Client: The target is an acylphosphatase from Nitrososphaeria, possibly a single domain of it: MNDLDWNKDGQIKVRVHIIVKGKVQGVYFRQNAQRVCNGYGVTGWVRNMEDGSVETILEGDKNSVEDAISWFKVGPPSAHVEKIELRYDRYSGEFQDFKINY

The starting design is this minibinder: NDSAVNDLMFFIKENAPEDIEVRFIIGPGGNTLEVRLKDGISVKLNSKELKEIIDKLESLKDDNEKKKYLSKIFTMIMKLLKKKRKKKNQ

Predicted complex (target, then binder):
Amino acid sequence: MNDLDWNKDGQIKVRVHIIVKGKVQGVYFRQNAQRVCNGYGVTGWVRNMEDGSVETILEGDKNSVEDAISWFKVGPPSAHVEKIELRYDRYSGEFQDFKINY
Amino acid sequence: NDSAVNDLMFFIKENAPEDIEVRFIIGPGGNTLEVRLKDGISVKLNSKELKEIIDKLESLKDDNEKKKYLSKIFTMIMKLLKKKRKKKNQ
Repeated sequence: MNDLDWNKDGQIKVRVHIIVKGKVQGVYFRQNAQRVCNGYGVTGWVRNMEDGSVETILEGDKNSVEDAISWFKVGPPSAHVEKIELRYDRYSGEFQDFKINY
Repeated sequence: NDSAVNDLMFFIKENAPEDIEVRFIIGPGGNTLEVRLKDGISVKLNSKELKEIIDKLESLKDDNEKKKYLSKIFTMIMKLLKKKRKKKNQ
């Protein structure tokens, strides 16, 4: 029996760790990430890293997380995203909302 | 929307026999994919290889054909990881 049903879209829960590199701090990246993720129903957190990058964990339905990832590739208008690094992690279900971590 | 690359990463992560890290890197030199074992052994698909795979996935409209192709790519990656692990253990 084939139980891989990743084409059923919003029923598959995923967790993705993302590092965003470029001109991504001091441009309201985290505030806009929170607004976008809340709009998609994506939970997790976003924070600034000491090396100038932005780190985020996204959890939610596969399609919703894919939409959020598409936004992270671009960022807010003042940002210049040069590179993103994605890591796939096991879904935990630990988050109730999407928070900015300081 | 990078549905095909996310499908590939998801497939690799869900079917791996052990914990692995799958990283998709989008940068000025092109897009690459890295699959890394906990012991540091890794395989990278360079930008040309990854583009060919993603273009093929996007051209397939039948879910069974997509799954077969994803399985082929997964098997290739696991074989390369196993080969590298053997070499390091020598």

Consultant: All structures and binding effects here are model predictions, so experiments might show something different.

Client: What happens with serine in place of the binder's Phe10 and phenylalanine in place of its Lys67?

Consultant: These sit in the first and third helices, with no reliable contacts because the starting design has no well-defined placement on the target. The candidate ranks worse. Its placement is also uncertain, so contacts cannot explain why.

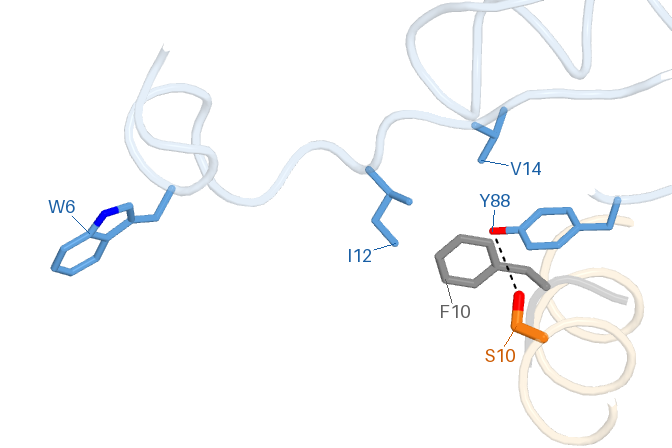
Serine in place of Phe10, with the old side chain gray, the new one orange, and target residues Trp6, Ile12, Val14 and Tyr88 blue. Throughout, dashed lines are the polar contacts of just the one model drawn; only those that persist from model to model count as bonds in the text.

Client: And histidine in place of the binder's Asn6?

Consultant: Asn6, in the first helix, likewise has no dependable partner. This candidate ranks far better and becomes the working design. The binder now has a defined position, with His6 against the target's Glu66, Ile69 and Leu86. The ring probably offers a broader packing surface than asparagine while remaining polar enough for that mixed patch.

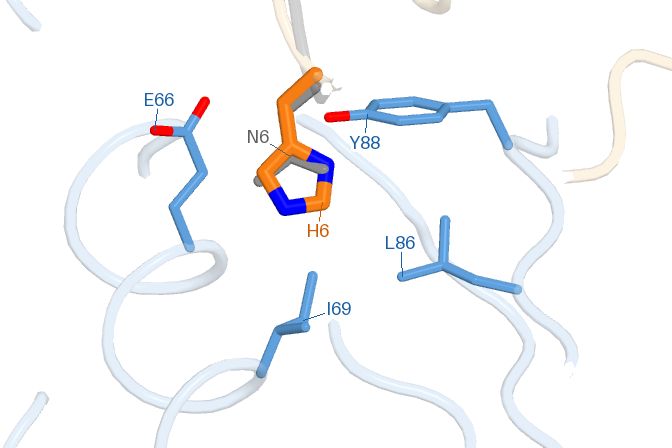
Histidine in place of Asn6, with target residues Glu66, Ile69, Leu86 and Tyr88.

Client: How does isoleucine in place of the binder's Pro28 fare?

Consultant: This loop proline only grazes the target's Glu82. Predicted binding is weaker. Isoleucine makes no closer contact, and the binder's Asp63 gains a hydrogen bond to the target's Asn7, so the loss may lie in the loop's shape.

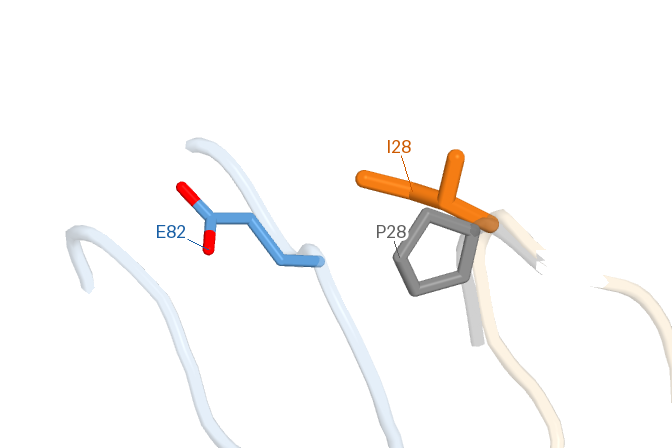
Isoleucine in place of Pro28, with the target's Glu82.

Client: What about glutamate in place of the binder's Lys13?

Consultant: From the first helix, Lys13 brushes the target's Tyr88. The mutation ranks worse. Glutamate keeps that faint contact, and the binder's Phe24 gains packing on the target's Leu86. The contacts don't explain the decline, though charge reversal might.

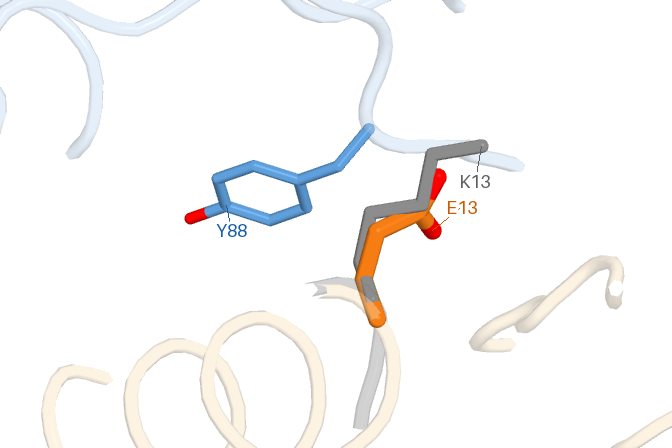
Glutamate in place of Lys13, with the target's Tyr88.

Client: And glutamate in place of the binder's Ser3?

Consultant: Ser3, early in the first helix, lightly touches the target's Glu66. The result is weaker predicted binding. Glu3 finds no lasting partner, and the binder's Asp7 and Lys67 leave the target's Trp6. Repulsion from Glu66 is a plausible cause.

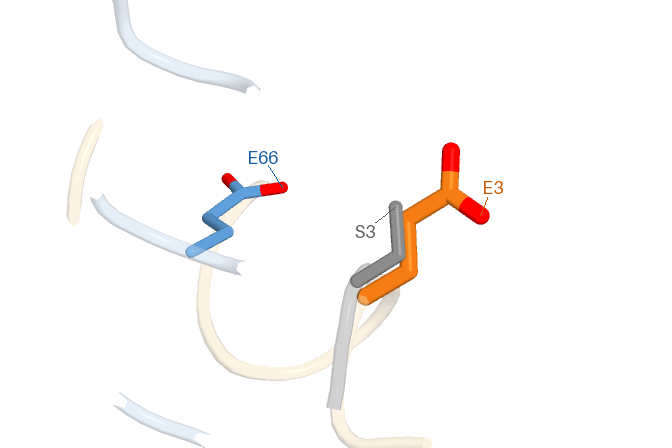
Glutamate in place of Ser3, with the target's Glu66.

Client: What does alanine in place of the binder's Val22 do?

Consultant: Val22, in the first strand, skims the target's Leu86, Arg87 and Tyr88. The ranking is about the same, so valine stays. Alanine skims the same residues, suggesting that valine's extra bulk contributes little.

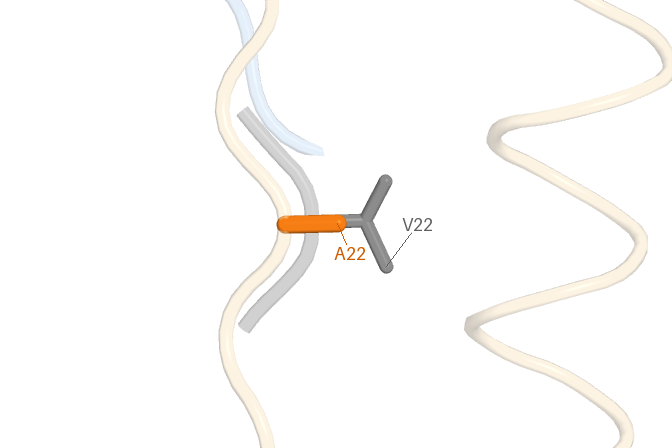
Alanine in place of Val22, with no target residue close enough to draw.

Client: How about phenylalanine in place of the binder's Lys67, on its own?

Consultant: In the working design, Lys67 rests against the target's Trp6. This candidate ranks worse. Phenylalanine rests there too, and the binder's His6 gains a hydrogen bond to the target's Tyr88, leaving the decline unexplained. An aromatic ring beside tryptophan is no guarantee of improvement.

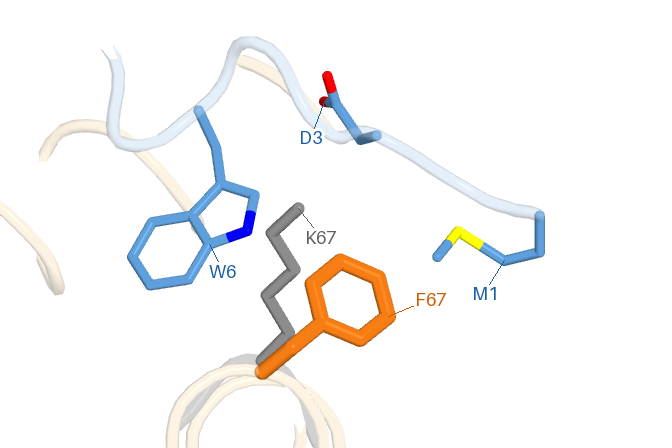
Phenylalanine in place of Lys67, with target residues Met1, Asp3 and Trp6.

Client: And glutamate in place of the binder's Gly27?

Consultant: This loop glycine makes glancing contact with the target's Glu82 and Lys83. Predicted binding is stronger, and the working design takes on the mutation. Glu27 lies along Lys83 and forms a salt bridge with it, probably the main benefit, since glycine has no side chain to offer. The binder's His6 also hydrogen-bonds to the target's Tyr88, although the binder's Asp7 and Lys67 lose the target's Trp6.

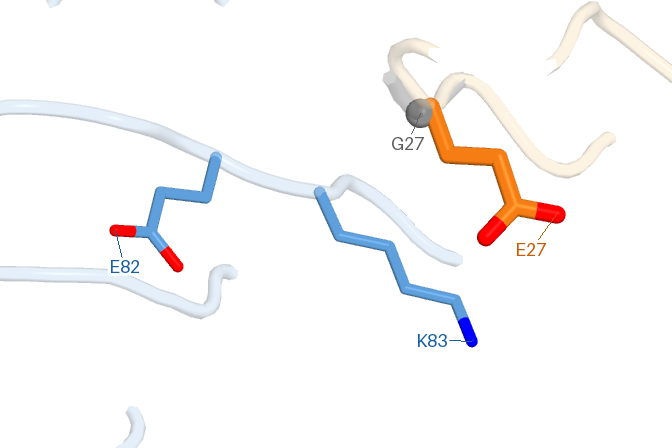
Glutamate in place of Gly27, with the target's Glu82 and Lys83.

Client: What about leucine in place of the binder's Val22?

Consultant: Val22 now makes a backbone hydrogen bond with the target's Tyr88, pairing the two strands. Leucine ranks far worse. That bond disappears, the binder's Phe10 leaves Tyr88, and its Arg23 loses the target's Glu85 and Arg87. Since alanine is tolerated, leucine is probably too bulky to let the strands sit together.

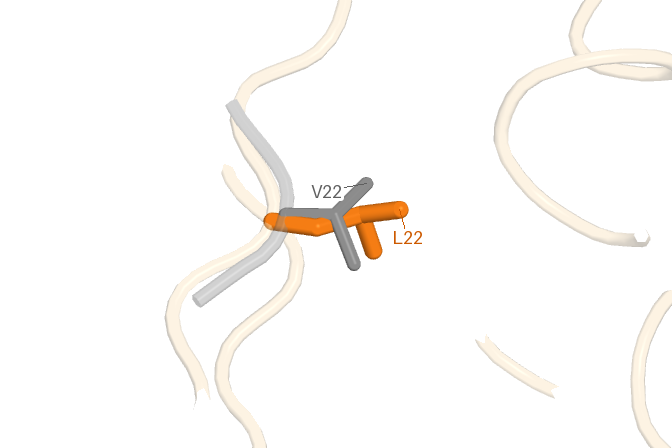
Leucine in place of Val22, with no target residue near enough to show.

Client: Suppose the binder has glutamate in place of Lys13 together with valine in place of Ile25?

Consultant: Lys13 now leans on the target's Asp89, while Ile25, in the first strand, lies against the target's Lys83 and Glu85. Predicted binding is far weaker. Val25 keeps its partners, but Glu13 shifts to the target's Tyr88, and the binder's Arg23 loses the target's Arg87. Glutamate is also unfavorable alone, perhaps because acidic Asp89 is near, but valine's share cannot be separated here.

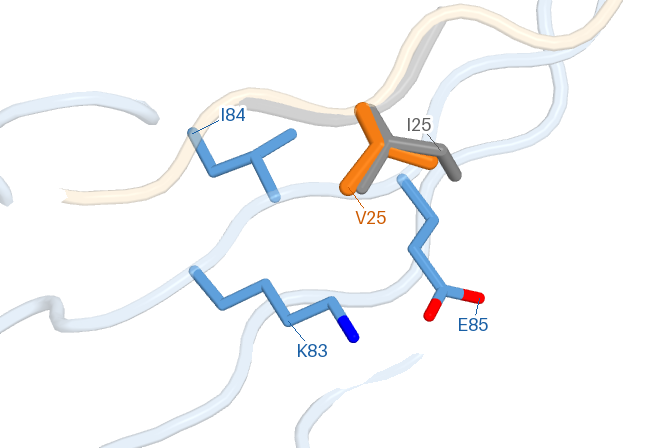
Valine in place of Ile25, with target residues Lys83, Ile84 and Glu85.

Client: And alanine in place of the binder's Asp7?

Consultant: Asp7, in the first helix, forms a salt bridge with the target's Lys62 but also sits near its like-charged Glu66. The candidate ranks worse. Alanine meets the target's Trp6 and the binder shifts, its His6 leaving the target's Ile69 and its Phe10 leaving the target's Ile12 and Val14. The bridge seems worth more than the repulsion costs.

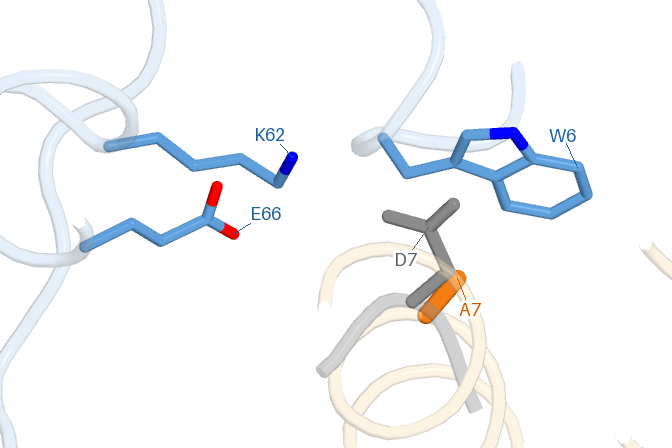
Alanine in place of Asp7, with target residues Trp6, Lys62 and Glu66.

Client: What happens with glutamate in place of the binder's His6?

Consultant: His6 nestles against the target's Glu66, Ile69 and Leu86 and hydrogen-bonds to its Tyr88. Here predicted binding is far weaker. Glutamate touches Tyr88 but gives up the other packing and brings negative charge close to Glu66. Those changes likely unseat the helix, as the binder's Phe10 also loses the target's Val14, Lys62 and Tyr88.

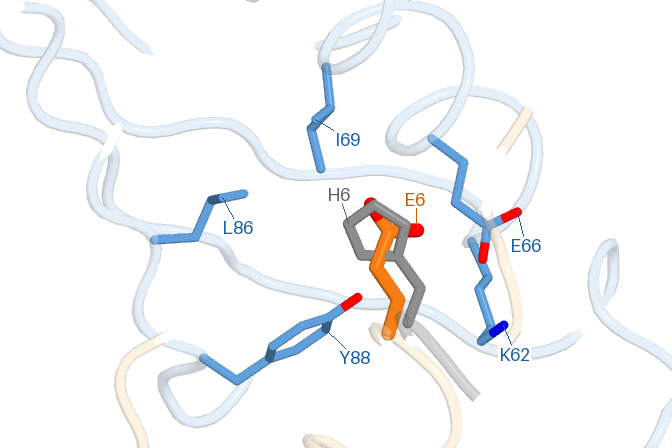
Glutamate in place of His6, with target residues Lys62, Glu66, Ile69, Leu86 and Tyr88.

Client: How does threonine in place of the binder's Asp7 compare?

Consultant: It replaces the same partner of the target's Lys62, near Glu66, and it ranks worse than the working design. Like alanine, threonine touches the target's Trp6 but cannot form a salt bridge. This suggests the position needs negative charge, and polarity alone is not enough.

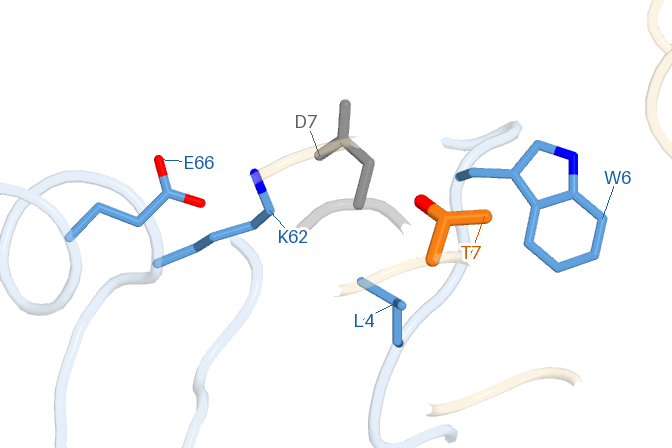
Threonine in place of Asp7, with target residues Leu4, Trp6, Lys62 and Glu66.

Client: What about tyrosine in place of the binder's Phe10 with aspartate in place of its Glu18?

Consultant: Phe10 sits among the target's Ile12, Val14, Lys62 and Tyr88, while Glu18, in a loop, has no consistent contact. The pair ranks better, and both enter the working design. Tyr10 keeps those neighbors and adds the target's Trp6, while Asp18 forms a salt bridge with the target's Arg90. The extra packing, the charge pair or both could be responsible.

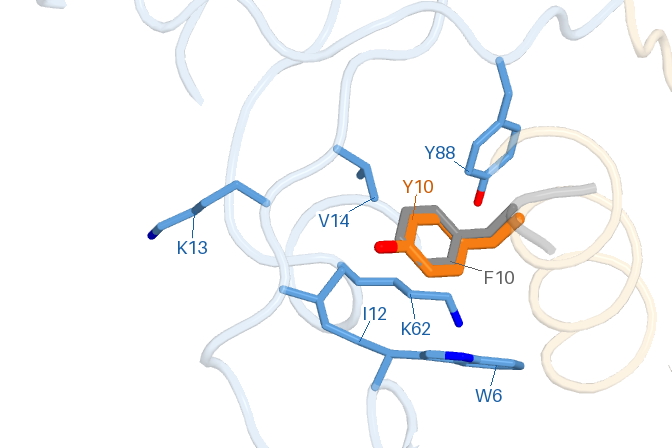
Tyrosine in place of Phe10, with target residues including Trp6, Ile12, Val14, Lys62 and Tyr88.

Client: And lysine in place of the binder's Phe24 with asparagine in place of its Pro28?

Consultant: Phe24, in the first strand, packs against the target's Leu86 and shares a backbone hydrogen bond with it. Pro28 just reaches the target's Glu82. This combination ranks far worse. Lys24 keeps the backbone bond but loses the packing and approaches the target's positive Lys73, while Asn28 still only grazes Glu82. Repulsion and lost hydrophobic contact are plausible causes, though removing proline may also contribute.

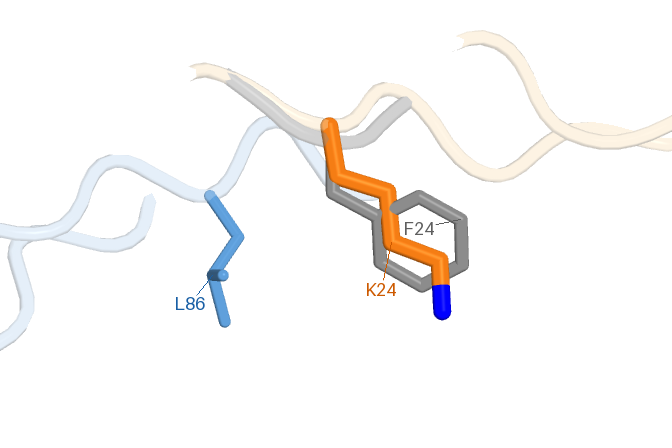
Lysine in place of Phe24, with the target's Leu86.

Client: What does tyrosine in place of the binder's Arg23 do?

Consultant: Arg23, in the first strand, forms a salt bridge with the target's Glu85 and lies against its Arg87. Predicted binding is stronger, so the working design keeps tyrosine. Tyr23 retains the Arg87 contact without the bridge, and an aromatic ring may suit that arginine better than another positive charge. Elsewhere, the binder's Tyr10 trades the target's Trp6 for Leu4, which the binder's Phe11 also reaches. The binder's Glu21 loses its bridge to Arg87 and its Phe24 stops packing on the target's Leu86, so the explanation is tentative.

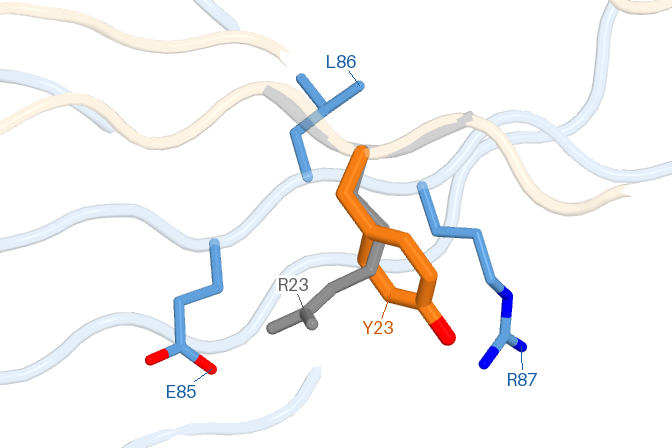
Tyrosine in place of Arg23, with target residues Glu85, Leu86 and Arg87.

Client: Which design is best overall?

Consultant: The one carrying His6, Tyr10, Asp18, Tyr23 and Glu27. It ranks far better than the start and has a confidently predicted interface: NDSAVHDLMYFIKENAPDDIEVYFIIEPGGNTLEVRLKDGISVKLNSKELKEIIDKLESLKDDNEKKKYLSKIFTMIMKLLKKKRKKKNQ

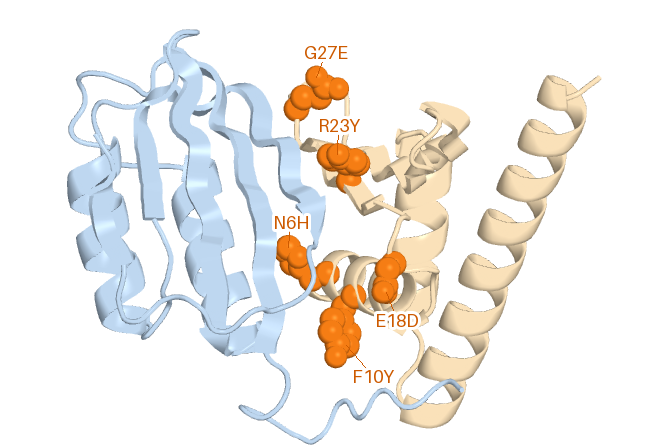
The whole final complex, with the target pale blue, the binder pale orange, and side chains that differ from the start as orange spheres.

Client: So what does this target want from a binder?

Consultant: The predictions favor a strand paired with the target's own, through backbone bonds from binder positions 22, 24 and 26 to the target's Tyr88, Leu86 and Ile84. Along it, they favor valine or alanine at 22, tyrosine at 23 against the target's Arg87, and probably a hydrophobic residue at 24.

On the neighboring helix, they favor histidine at 6 against the target's Glu66, Ile69 and Tyr88, and an aromatic ring at 10 by the target's Ile12 and Val14. Acidic side chains suit binder positions 7, 27 and possibly 18, facing the target's Lys62, Lys83 and Arg90, respectively.

In the binder, the predictions argue against glutamate at 3, 6 or 13, leucine at 22, phenylalanine at 67, removing the charge at 7, replacing Pro28, and probably lysine at 24.